Tuning a nanobody against Betabaculovirus ORF5

A lone methionine sits toward one end of a largely helical site on ORF5, a Betabaculovirus protein, near a stretch of leucines and isoleucines bordered by polar residues. The binder is a nanobody of 113 residues. All the complexes described here are models, and every binding outcome is predicted from them rather than measured.

Target sequence, which may be one domain of the protein: MDIIFDYEEQVEWNKLQDLHIYIKNNLDIDDVIKNLIDTIIKGLTEMINKENKKEILKNIGQLLQNTKDSYEREQQKNL

Starting nanobody: QVQLQESGGGLVQAGGSLRLSCAASGNTSSIKYYGWYRQAPGKEREFVAAIILGRFTVYADSVKGRFTISRDNAKNTVYLQMNSLKPEDTAVYYCASDFIGYWGQGTQVTVSS

Computed backbone of the complex, before any changes:
Amino acid sequence: MDIIFDYEEQVEWNKLQDLHIYIKNNLDIDDVIKNLIDTIIKGLTEMINKENKKEILKNIGQLLQNTKDSYEREQQKNL
Amino acid sequence: QVQLQESGGGLVQAGGSLRLSCAASGNTSSIKYYGWYRQAPGKEREFVAAIILGRFTVYADSVKGRFTISRDNAKNTVYLQMNSLKPEDTAVYYCASDFIGYWGQGTQVTVSS
């Protein structure tokens, strides 16, 4: 799988990887869910090709951002 | 805010089939992930299946080849087709969005031998 990212795509990839690491290390969420996220991210290169790279990177990044945002909202409710 | 409503659970003989539905309402346009989870009495919740971006699917090893997740965008509904059901599939099945975003109330599936 020879997927090459341009500069903007590499930036989106790095942001996505940083967000994944942040969620893994900082969110106190169910291990089942953490393991699922890890599986999806590790398989990410199998989802992408040269035609869908930017779409996939952006949408998976948004999925991870939504996860972080949901967690932080629940923490503000003093769960 | 998003509401998820599961349906389609029930009692079925081993080897039978059921189709679960998860209807989503509210601000659903930003949801990138729908998942099914299940929890049997006295056991930890476990992952069953997920559909990502409406097209990429992931399955737990215990259900691969028997269960199929799909989405009908027109109805904002996610389905779990469960075939070749076994007693160990007995559980309350939950629909969820964006991993830890929103959860439904659950629907009971009971598979008798």

Numbering runs sequentially along each chain and follows no antibody scheme. Each variant is built on and compared with the parent, the best design up to that point.

The first variant, L53D, changes a CDR2 leucine that rests against the target's N59 and I60. Predicted affinity is lower, and the parent stays. The variant cannot be placed reliably, so its contacts are unknown, but a carboxylate is probably a poor neighbor for an isoleucine.

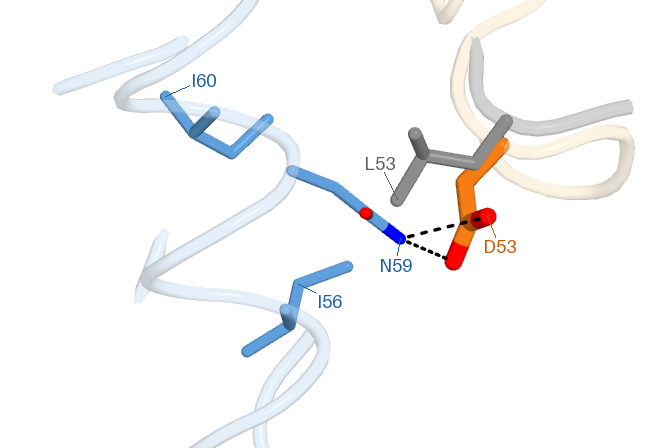
L53D near target I56, N59 and I60, with the old side chain in gray, the new one in orange and target residues in blue. These views use one predicted model apiece and draw its polar contacts as dashes; some don't hold up in repeat predictions, and the text doesn't count them.

F99G removes a CDR3 ring that lies among the target's I33, L36, I37, I40, L63 and T67. The result is a predicted loss, with no dependable binding geometry. Glycine has no side chain to cover this nonpolar patch, and it may also loosen the loop.

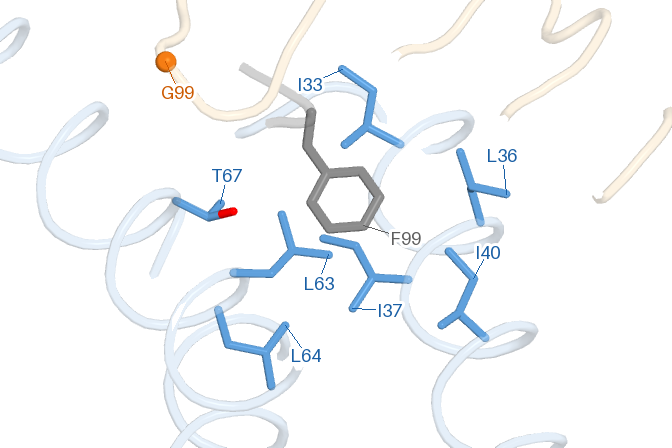
F99G laid onto the parent's pose, with target I33, L36, I37, I40, L63 and T67.

In CDR2, F56D replaces a phenylalanine that contacts the target's M47 and I56. It scores below the parent in the prediction, and its placement is uncertain. Methionine and isoleucine offer nothing to compensate an aspartate for the water it would shed on burial.

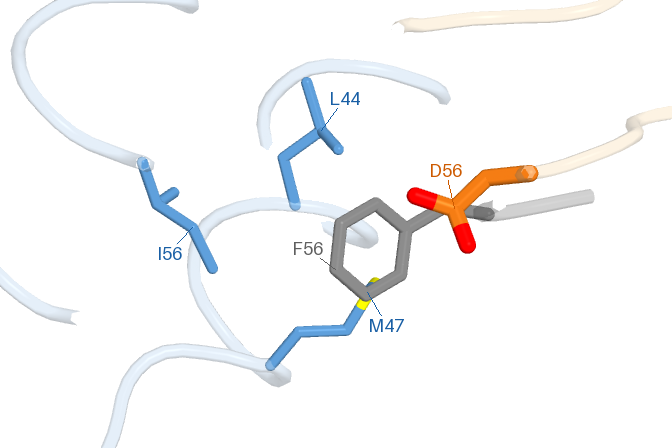
F56D beside target L44, M47 and I56.

F99L puts leucine in place of the ring spanning the target's patch around L36 and L63. Predicted affinity is about the same, so the parent is kept. Leucine holds target L36, I37, L63 and T67 but gives up I33 and I40, while binder D98 loses its hydrogen bond to target N66. An aromatic ring appears to be dispensable here if enough nonpolar bulk remains.

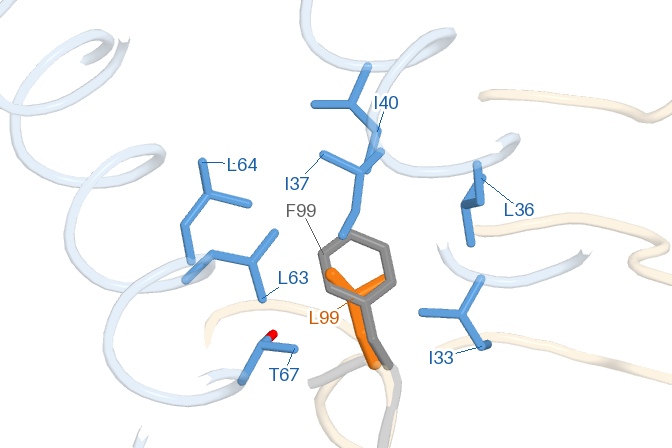
F99L among target I33, L36, I37, I40, L63 and T67.

Next door in CDR3, I100T alters an isoleucine that meets the target's I29, I33, T67 and Y71. Predicted affinity falls, and the model finds no convincing complex. Threonine keeps the branched shape but is smaller and carries a hydroxyl, which suggests that branching alone is not enough.

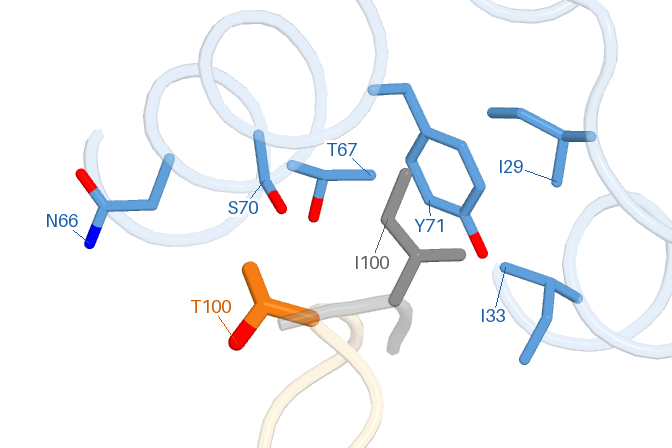
I100T with target I29, I33, T67, S70 and Y71.

R55V changes a CDR2 arginine that only grazes the target's N52 and E55. The prediction is essentially level, and the substitution is not adopted. Valine makes no lasting contact. Elsewhere, binder I100 picks up target S70 and the bond from binder D98 to target N66 disappears. The arginine seems to contribute little in this parent.

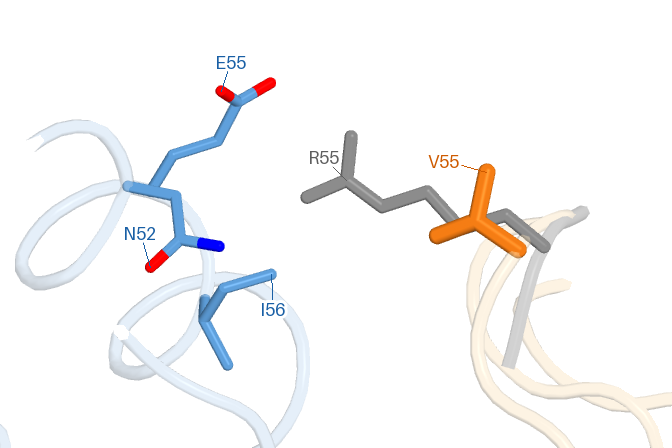
R55V near target N52, E55 and I56.

Y33D replaces a CDR1 tyrosine lying against the target's L36 and L63. Predicted affinity holds about steady, and the parent stands. Aspartate only brushes target N66, and binder K32 loses its contacts with target N59, Q62 and L63. However, binder F56 gains target L44 and N59, and binder V58 gains target I40. A shift toward CDR2 packing may offset what CDR1 gives up.

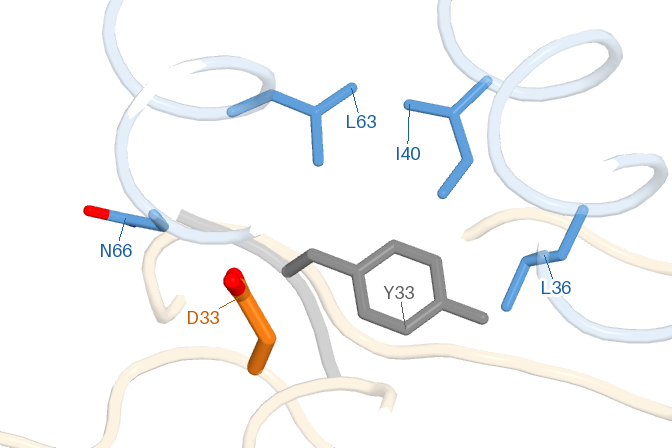
Y33D with target L36, I40, L63 and N66.

Y33N exchanges the same tyrosine, with its contacts to target L36 and L63, for asparagine. This brings a large predicted loss and no trustworthy pose. Lost ring packing cannot be the whole reason, since the similarly sized aspartate is tolerated. The contacts do not explain the difference.

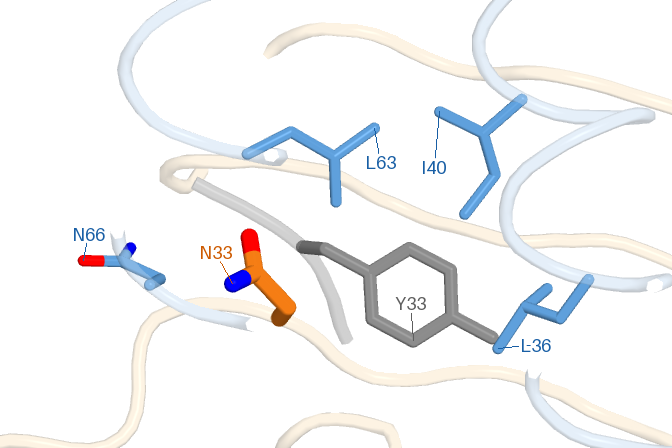
Y33N with target L36, I40, L63 and N66.

I100D places a charge where the binder's isoleucine touches target I29, I33, T67 and Y71. Its predicted affinity is lower than the parent's, and its position on the target is unresolved. As with threonine, the likely cost is a polar group facing mostly nonpolar neighbors.

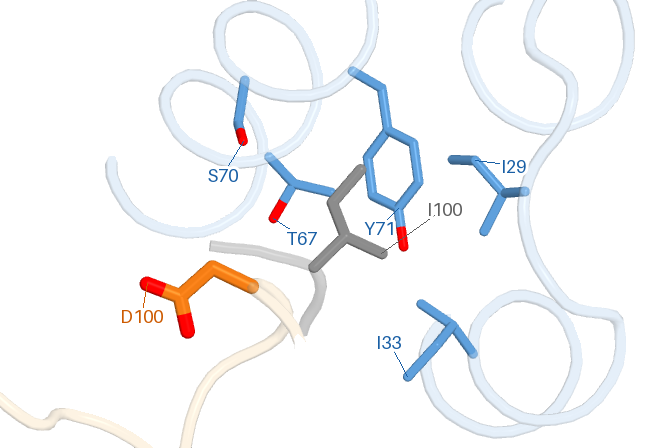
I100D with target I29, I33, T67, S70 and Y71.

F99W enlarges the CDR3 ring that sits against target I33, L36, I37, I40, L63 and T67. The variant scores far below the parent in predicted affinity, and no reliable arrangement emerges. Tryptophan is amply hydrophobic, so size or shape is the probable problem: its fused rings may hold the two proteins apart.

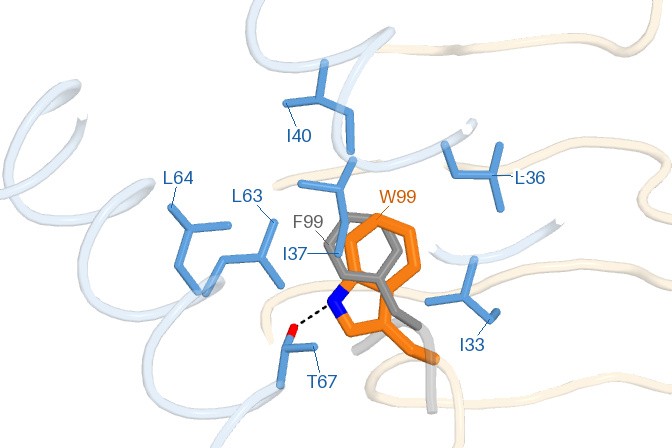
F99W among target I33, L36, I37, I40, L63 and T67.

With I100Y, a ring replaces the isoleucine beside target I29, I33, T67 and Y71. The outcome is a predicted loss, and the docking is again doubtful. Tyrosine might in principle stack on target Y71, but the results at this position suggest a preference for a compact, fully nonpolar side chain.

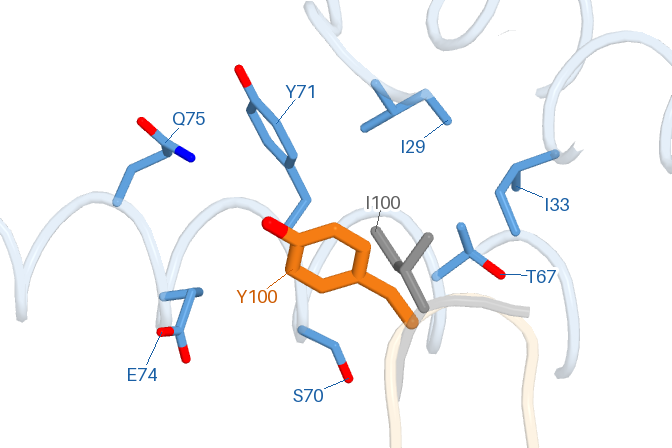
I100Y with target I29, I33, T67, S70, Y71 and E74.

Y102A trims a CDR3 tyrosine that makes only glancing contact with the target's R73. Predicted affinity is little changed, and the parent is retained. Alanine has no persistent partner. Binder I100 gains target S70, while binder D98 lets go of target L63 and N66. The tyrosine probably lies too far out on the rim to matter much.

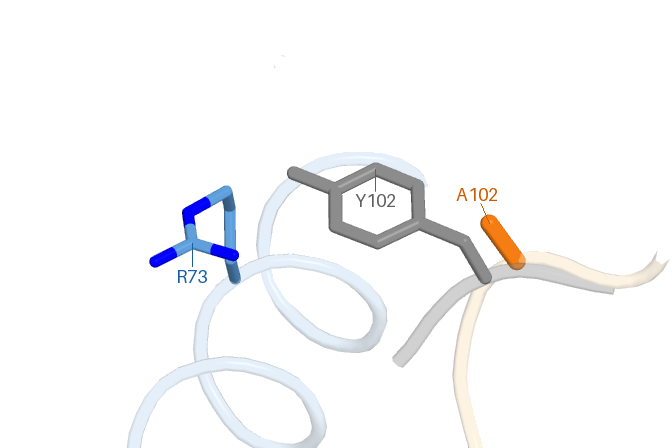
Y102A near target R73.

D98P changes a CDR3 aspartate that leans on target L63 and hydrogen bonds to target N66. Predicted affinity drops, with no well-defined complex. Losing that bond is unlikely to be the whole cause, because other variants lose it at no evident cost. Proline restricts the backbone and may misplace the binder's neighboring F99 and I100.

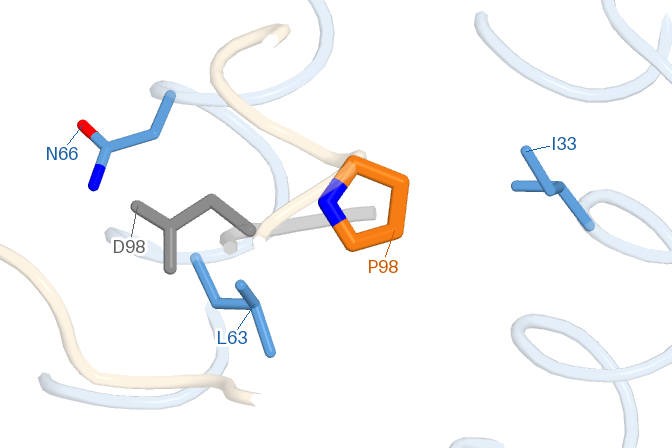
D98P laid onto the parent's pose, with target I33, L63 and N66.

One variant combines Y33N, R55H and D98S. In the parent, the tyrosine contacts target L36 and L63, the arginine skims target N52 and E55, and the aspartate meets target L63 and N66. Predicted affinity is much lower, and the model cannot settle on a pose. Y33N alone produces a large predicted loss, so it could account for this one, and the effects of the other two remain unknown.

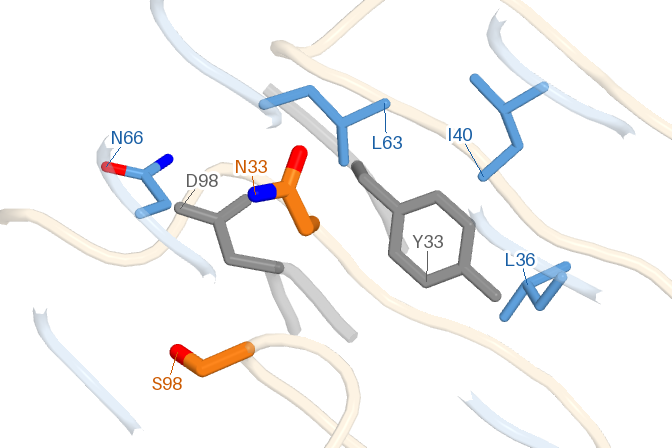
Y33N and D98S with target L36, I40, L63 and N66.

F99I substitutes isoleucine for the phenylalanine that covers target I33, L36, I37, I40, L63 and T67. Predicted affinity is higher, and this variant becomes the parent. Isoleucine touches target I33, I37 and L63. Binder D98 leaves target L63 and N66 to hydrogen bond with S70, and binder V58 reaches target T39. The new side chain covers less, so the benefit plausibly comes from fit. Leucine is the same size and gives no predicted gain, which points to isoleucine's branch near the backbone.

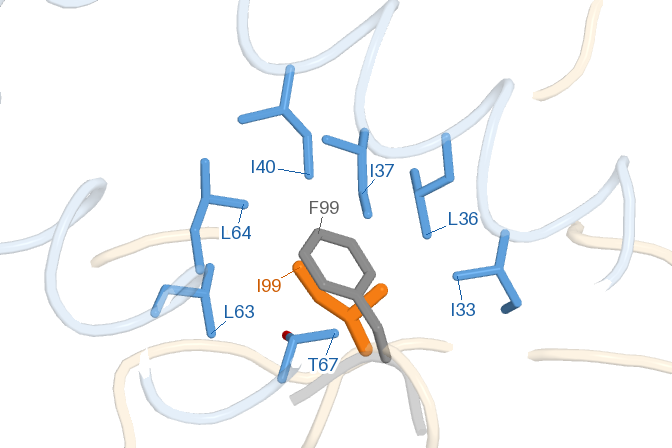
F99I among target I33, L36, I37, I40, L63 and T67.

On this parent, F56P replaces the CDR2 ring, which now rests on target M47. A large predicted loss follows, without a credible pose, and the substitution is dropped. Like aspartate, proline lacks the ring's nonpolar reach, and it may distort the loop as well.

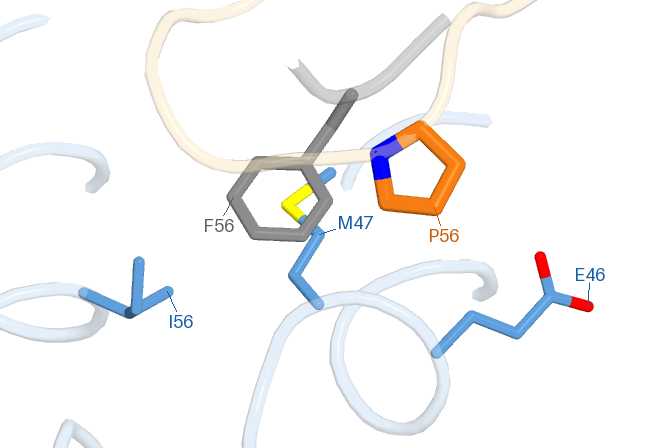
F56P laid onto the parent's pose, with target E46, M47 and I56.

K32L changes a CDR1 lysine that hydrogen bonds to target N59 and lies along N59 and Q62. The variant scores above the parent in the prediction and takes its place. Leucine keeps target Q62, gives up N59 and adds L63. An exposed hydrogen bond competes with water and is often worth little, so trading it for leucine against leucine is a plausible source of the improvement.

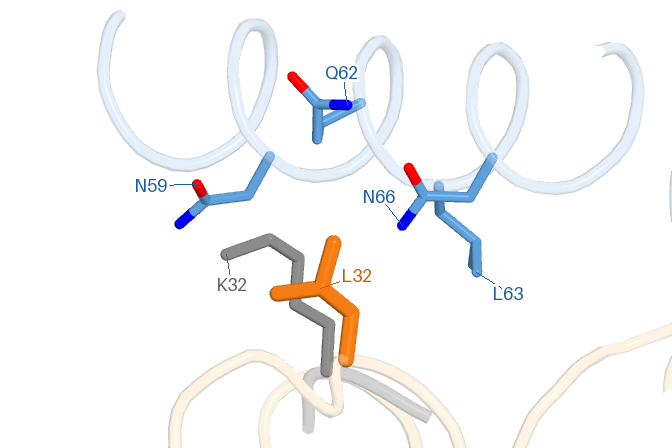
K32L with target N59, Q62, L63 and N66.

Y33F removes the hydroxyl from the CDR1 tyrosine that contacts target L36 and L63. This yields a predicted gain and is carried forward. The ring keeps target L36 and exchanges L63 for I40. It may settle more easily on that surface in this parent, although the tolerance of aspartate earlier argues against a simple rule that less polar is better.

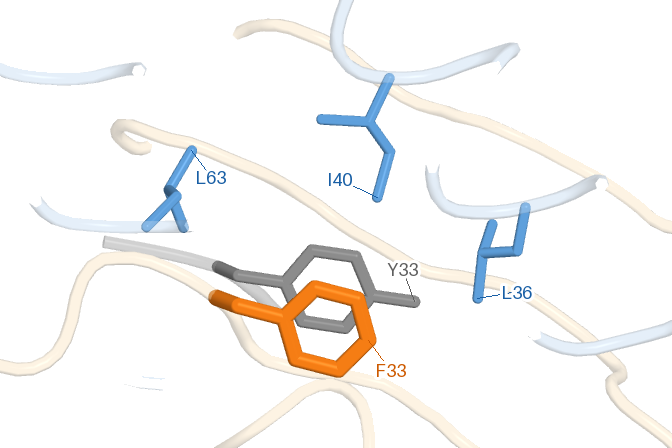
Y33F with target L36, I40 and L63.

F33Y, L53A and T57K arrive together. In the parent, the phenylalanine touches target L36 and I40, the leucine touches target L44 and N59, and the CDR2 threonine has no stable partner. Predicted affinity rises, and all three are kept. The restored tyrosine contacts target I40 and L63, alanine just reaches target N59, and lysine grazes target M47. In the binder's framework, Y37 moves from target I33 to L36 and F47 gains target T39 and I40, while binder I52 loses I40. The nanobody may be seated differently, but no single substitution can take the credit.

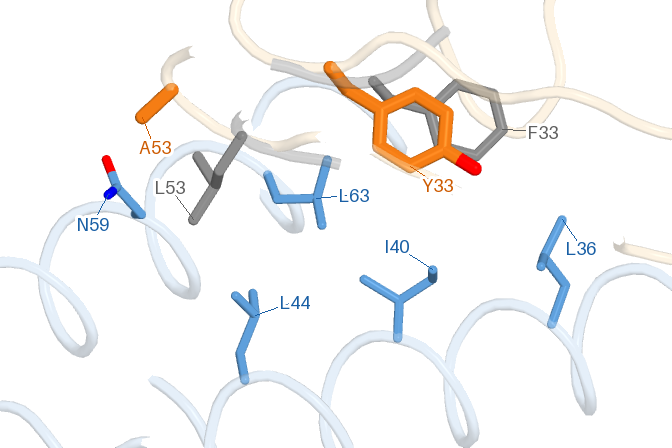
F33Y and L53A with target L36, I40, L44, N59 and L63.

That variant is the best design of the run. It differs from the start by K32L, L53A, T57K and F99I, and its predicted affinity is far higher, although the modeled interface is only moderately confident.

Final nanobody: QVQLQESGGGLVQAGGSLRLSCAASGNTSSILYYGWYRQAPGKEREFVAAIIAGRFKVYADSVKGRFTISRDNAKNTVYLQMNSLKPEDTAVYYCASDIIGYWGQGTQVTVSS

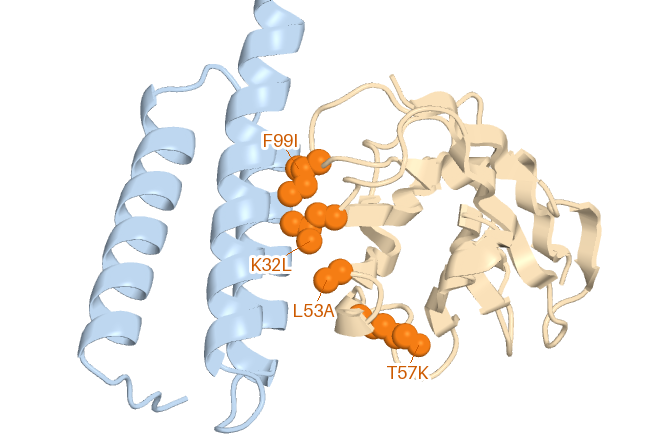
The whole final complex, with the target in pale blue, the binder in pale orange and the side chains that differ from the start as orange spheres.

Against this target, the predictions favor well-fitted nonpolar side chains on the helical face. In CDR3, isoleucine is preferred at binder position 99, against target L36, I37 and L63, and at 100, against target I33, T67, S70 and Y71. In CDR2, phenylalanine at 56 covers target L44, M47, E55 and I56. In CDR1, leucine at 32 suits target Q62 and L63, and both phenylalanine and tyrosine at 33 appear in improved designs. Binder Y37, F47, I52 and V58 extend the modeled packing, though none is varied here.

Polar contacts appear more negotiable. The final model has a hydrogen bond from binder D98 to target S70 and a salt bridge from binder R55 to target E55, but their worth in that design is untested. Binder positions 55 and 102 accept smaller residues in the starting design, and 53 accepts alanine in combination with other changes.

The predictions disfavor aspartate at binder positions 53, 56 and 100, proline at 56 and 98, asparagine at 33, glycine or tryptophan at 99, and threonine or tyrosine at 100. Where the target is most hydrophobic, they favor a side chain of matching shape over a larger one.